# Substitutions in an antibody Fv directed at a bacterial acylphosphatase

The target was a bacterial acylphosphatase, a small enzyme that hydrolyses acyl phosphates. The site lay across two helices and the loops adjoining them.

Target sequence: MQVFYSGRVQGVGFRYTVRATATGYEVAGTVANLADGRVQLIVEGAPEELESFRQAIRDSGLAHFIEHEEVTRSDARNDFRGFEIVR

Starting Fv: VH: QVQLQESGPGLVKPSETLSLTCTVSGSSIKKALWHWVRQPPGKGLEGLGVIKRKGRKYYNSALMSRVTISKDNSKSQVSLKMSSLTAADTAVYYCARGNYALILEVWGQGTTVTVSS VL: DIQMTQSPSSLSASLGDRVTISCSASQGIYGILNWYQQKPDGTVKLLIYYASKLQSGVPSRFSGSGSGTDYTLTISSLQPEDIATYYCQQFFTIPWTFGGGTKLEIK

This is the structural model for those sequences.
Amino acid sequence: MQVFYSGRVQGVGFRYTVRATATGYEVAGTVANLADGRVQLIVEGAPEELESFRQAIRDSGLAHFIEHEEVTRSDARNDFRGFEIVR
Amino acid sequence: QVQLQESGPGLVKPSETLSLTCTVSGSSIKKALWHWVRQPPGKGLEGLGVIKRKGRKYYNSALMSRVTISKDNSKSQVSLKMSSLTAADTAVYYCARGNYALILEVWGQGTTVTVSS
Amino acid sequence: DIQMTQSPSSLSASLGDRVTISCSASQGIYGILNWYQQKPDGTVKLLIYYASKLQSGVPSRFSGSGSGTDYTLTISSLQPEDIATYYCQQFFTIPWTFGGGTKLEIK
């Protein structure tokens, strides 16, 4: 699953909140700030875990900063061993 | 209404293994995270570890060689085992329910464990 | 490891007083911090999560604030039932650590 977050999502601790949230789920992937001002989440796991994780990100209080959420789903590549901030 | 109750022996001998059980009512244990936290007499809180929704575990690195956390979904129970006990392991032991990593939203009442000859 | 330093270690205040308890992290934690109340009987409950979010069922006299390394818990008007020890906890990085506690007593 890939998610692009738009809005006031950089400089507010967004990526660190996502990483802390990820600890509570059986997920692996990355979160990064993009040069265009968005935050990119790339995450793999069981579909139920991914959806619960995405909801938990909004429930952490980050929903207030999110204006748009663009979600794309694909098959897992098993490219990740944990959850990391990569930019 | 979620309720957690710890149970186990009150007195344990040094070098033995502690076994504690947290019985959970009012919630499925499958969809939450389950933590163990302890408090030595007159001291602060110390996290012992967590078991995640699908059974993955994280342990406090200072204790990880001696601690095992498990759960039994059919009995609605979360368990703590701690081997090689010493007097320093005397504490009140709590179980707690989390919905995010270490946000411990519901706590048990605690059970006192004394390690003494 | 992130050390959490609470101050004061103990505090005595009068009913109706505004009480402030401080928690300092050894590095920035981006508000990834909880506050817990432990009553004298050992009962523990969550008060505040993510530094400032009030847990359901917690009286509105409790509030949390802070950023970077410095965080506070405030009780706007001290009540008799607020006699407790208060703990902060960071969950920004492993190992997740508690502060040493602040024991609150009423004069």

Numbering runs sequentially along each chain, and binder residues are marked heavy or light. Structures and changes in binding were all computed, with nothing measured experimentally.

On the target, one helix carried Y16, A20, T21, T23 and G24 and led into a loop bearing Y25 and E26. The other presented E49, A56 and D59, followed by S60 and G61. Each design was compared with the parent sequence, meaning the best found up to that point.

## Heavy K54R/A101L and light F91A

In the starting Fv, heavy K54 lay against target E26, heavy A101 against target T23, and light F91 against target A20. Replacing them together lowered predicted affinity. Heavy R54 reached target E49 and formed a backbone hydrogen bond with E26, but heavy L101 sat at target S60 and light A91 only grazed target A20. Lost aromatic packing or a displaced heavy CDR3 may have outweighed the gains.

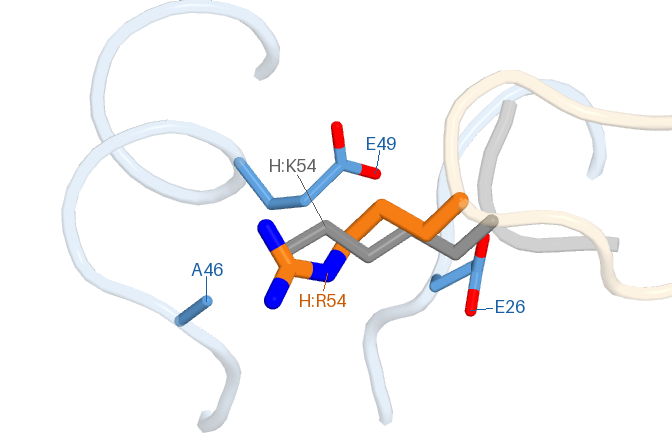
Heavy K54R, with the old side chain in gray, the new one in orange, and target E26, A46 and E49 in blue. Throughout, dashed lines are the polar contacts of just the one model drawn; the discussion ignores those that don't recur across predictions.

## Heavy K52R/A101V and light F92P

Heavy K52 hydrogen-bonded to the backbone of target T23, a residue that heavy A101 also touched. Light F92 met target Y16 and made a backbone hydrogen bond with R19. The predicted effect was strongly negative, and no reliable binding pose emerged. Proline restricts the backbone and arginine is bulkier than lysine, so either could have disturbed the fit, but neither was tested alone.

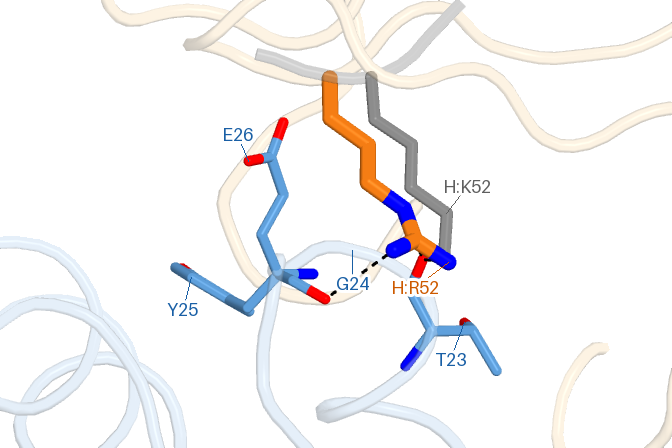
Heavy K52R beside target T23, G24, Y25 and E26.

## Heavy K54L/R56K and light T93E

Heavy K54 rested on target E26, heavy R56 formed a salt bridge with it, and light T93 had no persistent contact. This combination was predicted to boost binding and became the parent sequence. Heavy L54 touched target E26 and E49, and both it and heavy G55 made backbone hydrogen bonds with E26. Heavy K56 kept contact without the salt bridge, while light F92 lost its bond to target R19. A closer backbone fit around E26 plausibly repaid those losses.

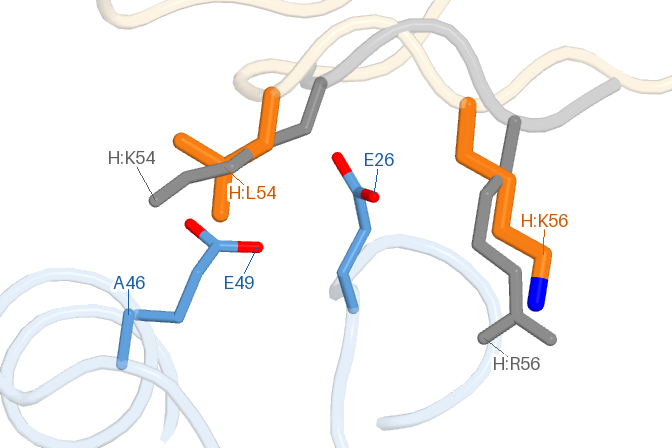
Heavy K54L/R56K near target E26, A46 and E49.

## Heavy K56A

Heavy K56, which leaned on target E26, was shortened to alanine. Predicted affinity was essentially unchanged, and the lysine stayed. Alanine still touched E26 and made a backbone hydrogen bond with it, suggesting that a long, positive side chain added little here.

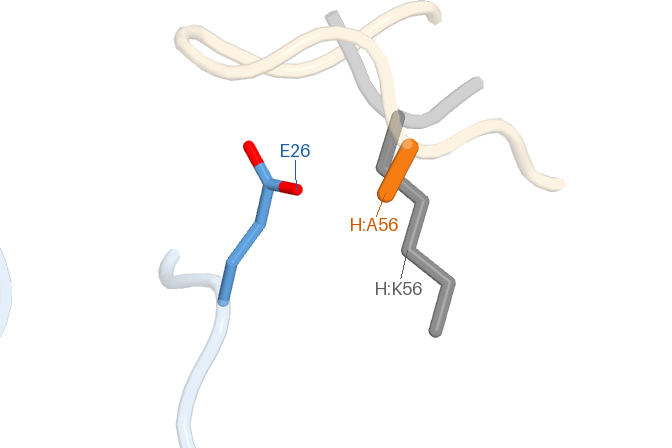
Heavy K56A next to target E26.

## Heavy L54Y/G55Y and light F92E

Heavy L54 and G55 held target E26 through backbone hydrogen bonds, and light F92 lay against target Y16. The substitutions had a negative predicted effect. Heavy Y54 kept its bond and reached target A46, whereas heavy Y55 scarcely met E26. Light E92 exchanged the Y16 contact for a salt bridge with target R19. The loss of glycine's flexibility, or of aromatic packing, may have been responsible.

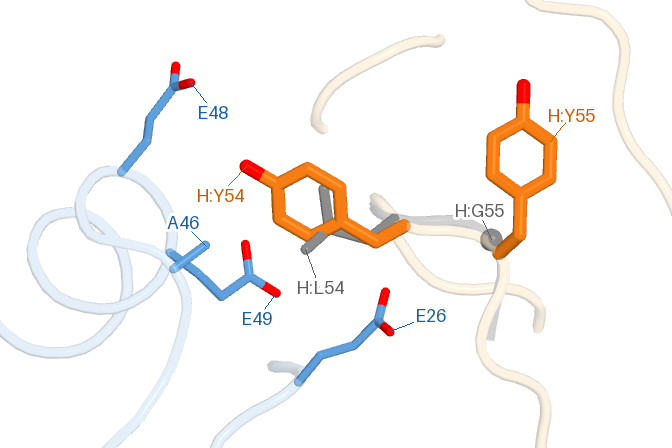
Heavy L54Y/G55Y with target E26, A46, E48 and E49.

## Heavy A101I

In the parent sequence, heavy A101 only brushed target T21, G24 and Y25. With isoleucine, predicted affinity was much higher, and the substitution was carried forward. Heavy I101 settled against target A56 and D59, while its neighbours heavy Y100 and L102 gained contacts with target Q55 and T21, respectively. Some light-chain contact with target Y16 and T17 disappeared. The branched hydrophobic side chain probably seated heavy CDR3 across both helices, which alanine was too small to do.

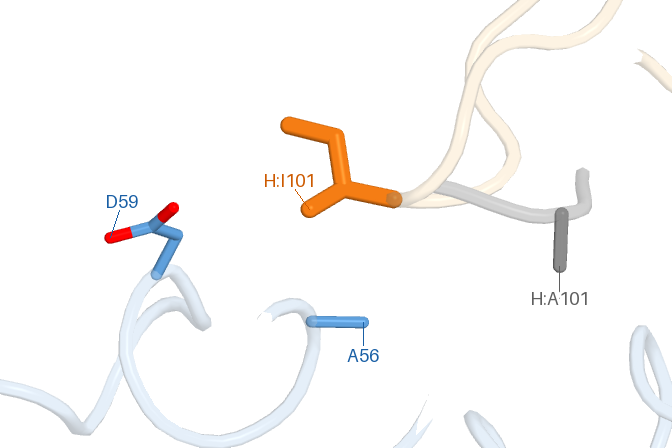
Heavy A101I at target A56 and D59, with the old binder laid onto the new pose.

## Heavy K52T and light Y50D

Heavy K52 bonded to the backbone of target T23 and lay along G24 and E26, while light Y50 covered target S60 and G61. The pair was predicted to diminish binding sharply, and the Fv could not be placed with confidence. Threonine may have been too short to reach the target backbone, and aspartate may have been unwelcome near the acidic target D59.

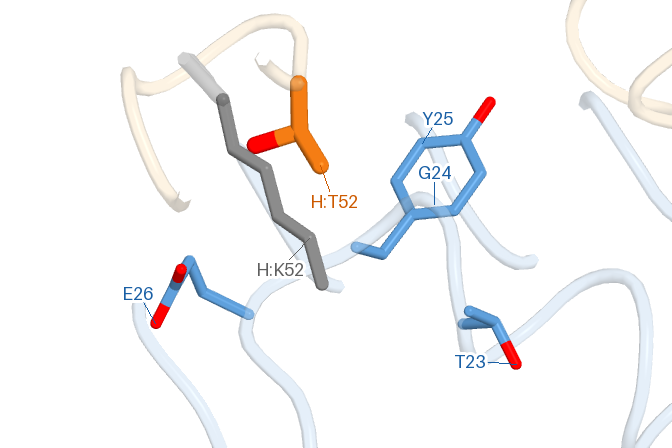
Heavy K52T beside target T23, G24, Y25 and E26.

## Heavy L54I/Y100R and light I94L

Heavy L54 contacted target E26 and E49, heavy Y100 spanned target Y25, Q55, A56 and D59, and light I94 touched target T23. Predicted affinity was lower for this design. Salt bridges appeared between heavy R100 and target D59 and between light E93 and target R19, but heavy positions 54 and 55 lost their backbone bonds to E26. Isoleucine, which branches close to the backbone, may have distorted that turn.

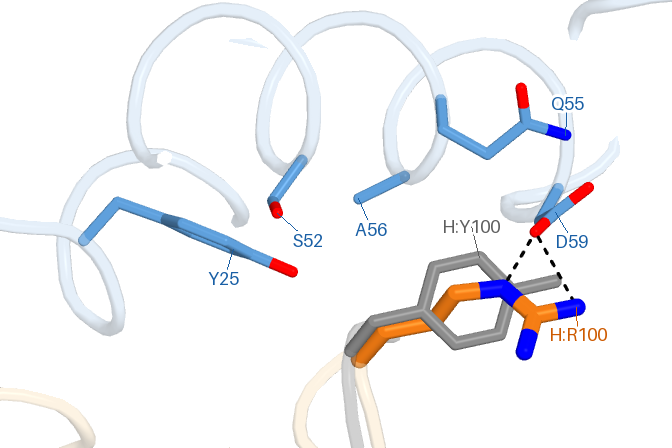
Heavy Y100R among target Y25, Q55, A56 and D59.

## Heavy I101P and light Y30L/F91S

Heavy I101 sat against target A56 and D59, light Y30 met target Y16, and light F91 skimmed target A20 and T23. A large negative effect was predicted. Light L30 retained Y16 and added target G13, and light S91 remained marginal. Heavy P101, however, had no lasting contact, and heavy Y100 lost its hydrogen bonds to target Y25 and D59. Proline probably unseated the loop, although its effect was not isolated.

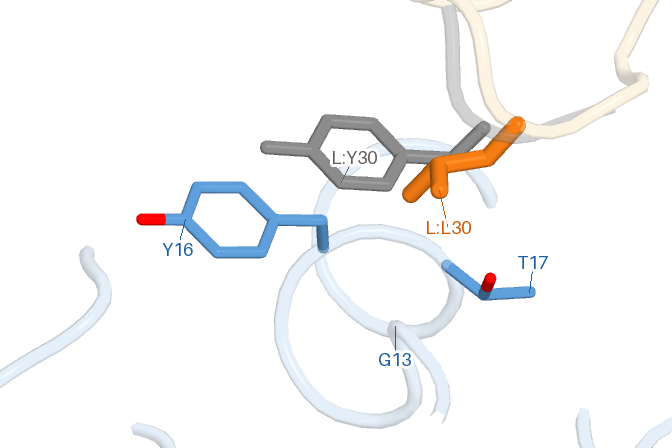
Light Y30L near target G13, Y16 and T17.

## Heavy R53K/L54N and light F91S

Heavy R53 touched target Y25 and formed a salt bridge with E49, heavy L54 lay over target E26 and E49, and light F91 made only glancing contact. Predicted affinity fell steeply. No dependable pose was obtained, so contacts could not explain the result. Light F91 had now been shortened in several unfavourable designs, never alone, and its ring might have supported the surrounding loops.

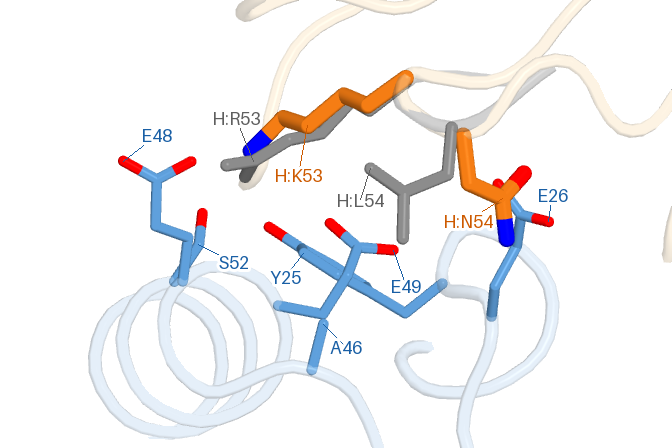
Heavy R53K/L54N laid onto the earlier design's pose, near target Y25, E26 and E49.

## Heavy L33Y/L102I

Heavy L33 and L102 both rested on target G24, and L102 also met target T21. Changing both was predicted to diminish binding greatly. Heavy Y33 hydrogen-bonded to the G24 backbone and reached target Y25, while heavy I102 shifted to target T23. Heavy Y100 lost target Q55, and heavy I101 lost target D59. Because glycine allows a close approach, altered bulk or branching over G24 may have levered heavy CDR3 away from the second helix.

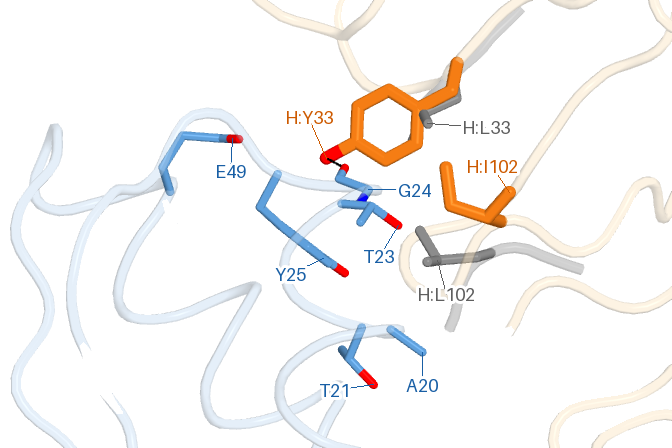
Heavy L33Y/L102I around target T21, T23, G24 and Y25.

## Heavy L102H

Heavy L102, in contact with target T21 and G24, was next replaced alone. Predicted affinity was far lower. Histidine formed hydrogen bonds with target T23 and G24, yet heavy Y100 lost its backbone bond to target Y25 and heavy I101 left target A56. Leucine's nonpolar shape apparently positioned the loop in a way that added polar bonds could not replace.

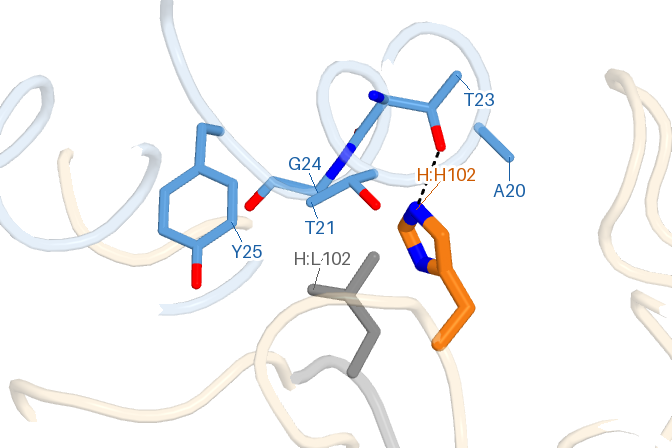
Heavy L102H with target T21, T23, G24 and Y25.

## Heavy G98V and light I94L

Heavy G98 had no stable contact with the target, and light I94 touched target T23. The predicted effect was positive, making this design the parent sequence. Heavy V98 remained off the interface and light L94 stayed on T23, while light W96 traded its packing against target T23 and G24 for a hydrogen bond to T23. Valine may have stiffened the base of heavy CDR3, or leucine adjusted the fit at T23, but the contributions could not be separated.

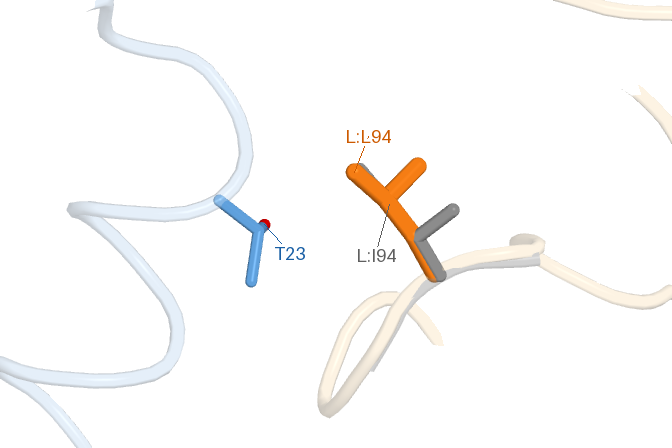
Light I94L against target T23.

## Heavy I29L

Heavy I29, which made no sustained target contact, was changed to leucine. The predicted effect was neutral, and the parent sequence was retained. Leucine also stayed clear of the target, as might be expected of a conservative exchange outside the interface.

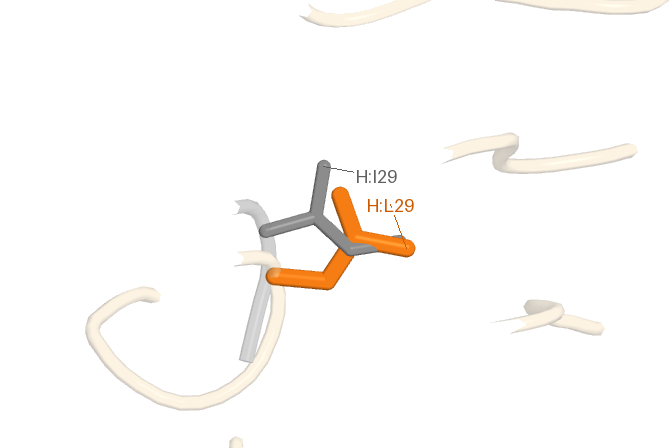
Heavy I29L, with no target residue close enough to be drawn.

## Heavy L33N/R53N/I101W

Heavy L33 covered target G24, heavy R53 bonded to target E49 and S52, and heavy I101 met target A56 and D59. Together these substitutions gave much lower predicted affinity. Heavy N33, N53 and W101 hydrogen-bonded to target G24, E49 and D59, respectively, but the E49 salt bridge and the A56 contact of heavy position 101 were gone. The new bonds seemingly could not compensate for lost charge pairing and hydrophobic fit.

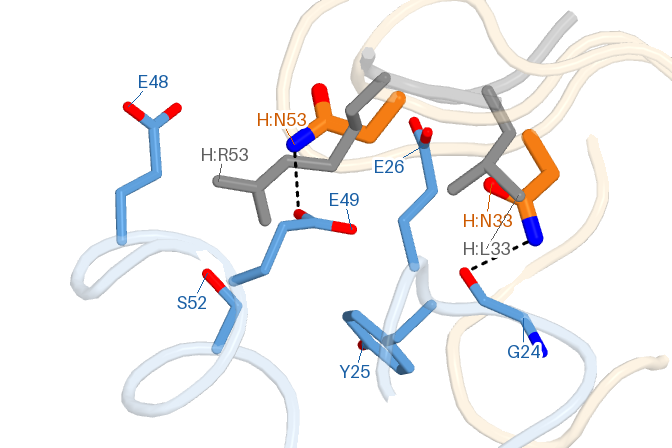
Heavy L33N/R53N near target G24, Y25, E49 and S52.

## Heavy R53H/L54M/Y100F

Heavy R53 paired with target E49, heavy L54 lay against target E26 and E49, and heavy Y100 hydrogen-bonded to target D59 beside Q55 and A56. This design was predicted to diminish binding. Heavy H53 kept a hydrogen bond to E49 without the salt bridge, heavy M54 added target A46, and heavy F100 lost the D59 bond and the Q55 contact. Removing arginine's charge was one plausible cause.

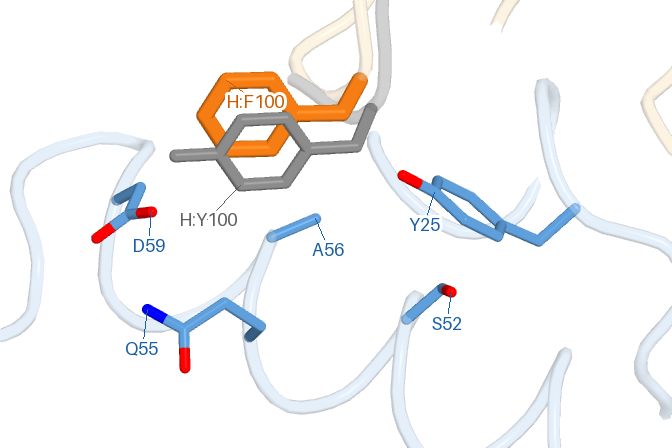
Heavy Y100F among target Y25, Q55, A56 and D59.

## Heavy Y100P

Heavy Y100 contacted target Q55, A56 and D59 and made a backbone hydrogen bond with target Y25. Proline left predicted affinity about the same and was not adopted. Only the Y25 bond survived at this position, while light K53 gained a hydrogen bond to target S60 and light E93 a salt bridge with target R19. Either the tyrosine side chain mattered less than its contacts implied, or those gains offset its loss.

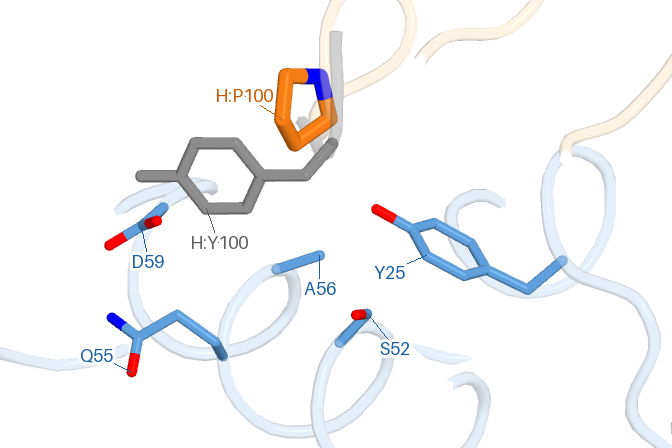
Heavy Y100P beside target Y25, Q55, A56 and D59.

## Light Y50I

Light Y50 lay across target S60 and G61. No appreciable change in binding was predicted with isoleucine, so tyrosine was kept. Light I50 still touched S60, which suggested that this edge of the site did not require an aromatic ring.

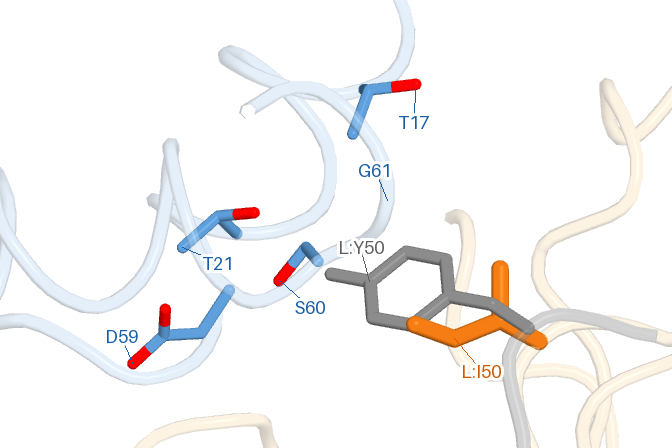
Light Y50I near target D59, S60 and G61.

## The final design and what the predictions favoured

The best design combined heavy K54L/R56K/G98V/A101I with light T93E/I94L. Its predicted affinity was much higher than that of the starting Fv, and its interface was modelled with confidence.

Final Fv: VH: QVQLQESGPGLVKPSETLSLTCTVSGSSIKKALWHWVRQPPGKGLEGLGVIKRLGKKYYNSALMSRVTISKDNSKSQVSLKMSSLTAADTAVYYCARVNYILILEVWGQGTTVTVSS VL: DIQMTQSPSSLSASLGDRVTISCSASQGIYGILNWYQQKPDGTVKLLIYYASKLQSGVPSRFSGSGSGTDYTLTISSLQPEDIATYYCQQFFELPWTFGGGTKLEIK

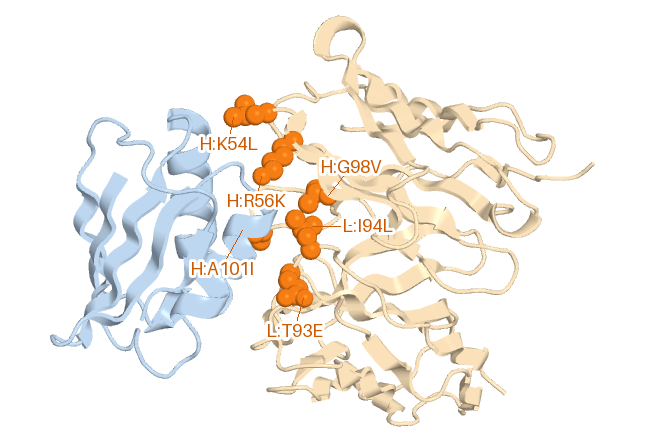
The whole final complex, with the target in pale blue, the binder in pale orange, and side chains that differ from the start as orange spheres.

The clearest predicted preferences lay in heavy CDR3: isoleucine at heavy 101 against target A56 and D59, and leucine at heavy 102 over target T21 and G24. Each was supported by a single substitution.

Evidence elsewhere came mostly from combined substitutions and was less certain. The predictions favoured lysine at heavy 52 for the backbone of target T23, arginine at heavy 53 for target E49, and a heavy L54–G55 turn making backbone hydrogen bonds with target E26. They also favoured hydrophobic residues along the first helix, with heavy L33 on target G24, light F92 on target Y16, and light L94 and W96 at target T23. Heavy positions 29, 56 and 100 and light position 50 each tolerated the replacement tested there alone.

Designs fared worse when they placed proline or tryptophan at heavy 101, replaced heavy K52 or R53, or shortened light F91. Above all, the predictions favoured preserving nonpolar fit across the helices and the backbone bonds at target Y25 and E26 over trading them for new hydrogen bonds or salt bridges.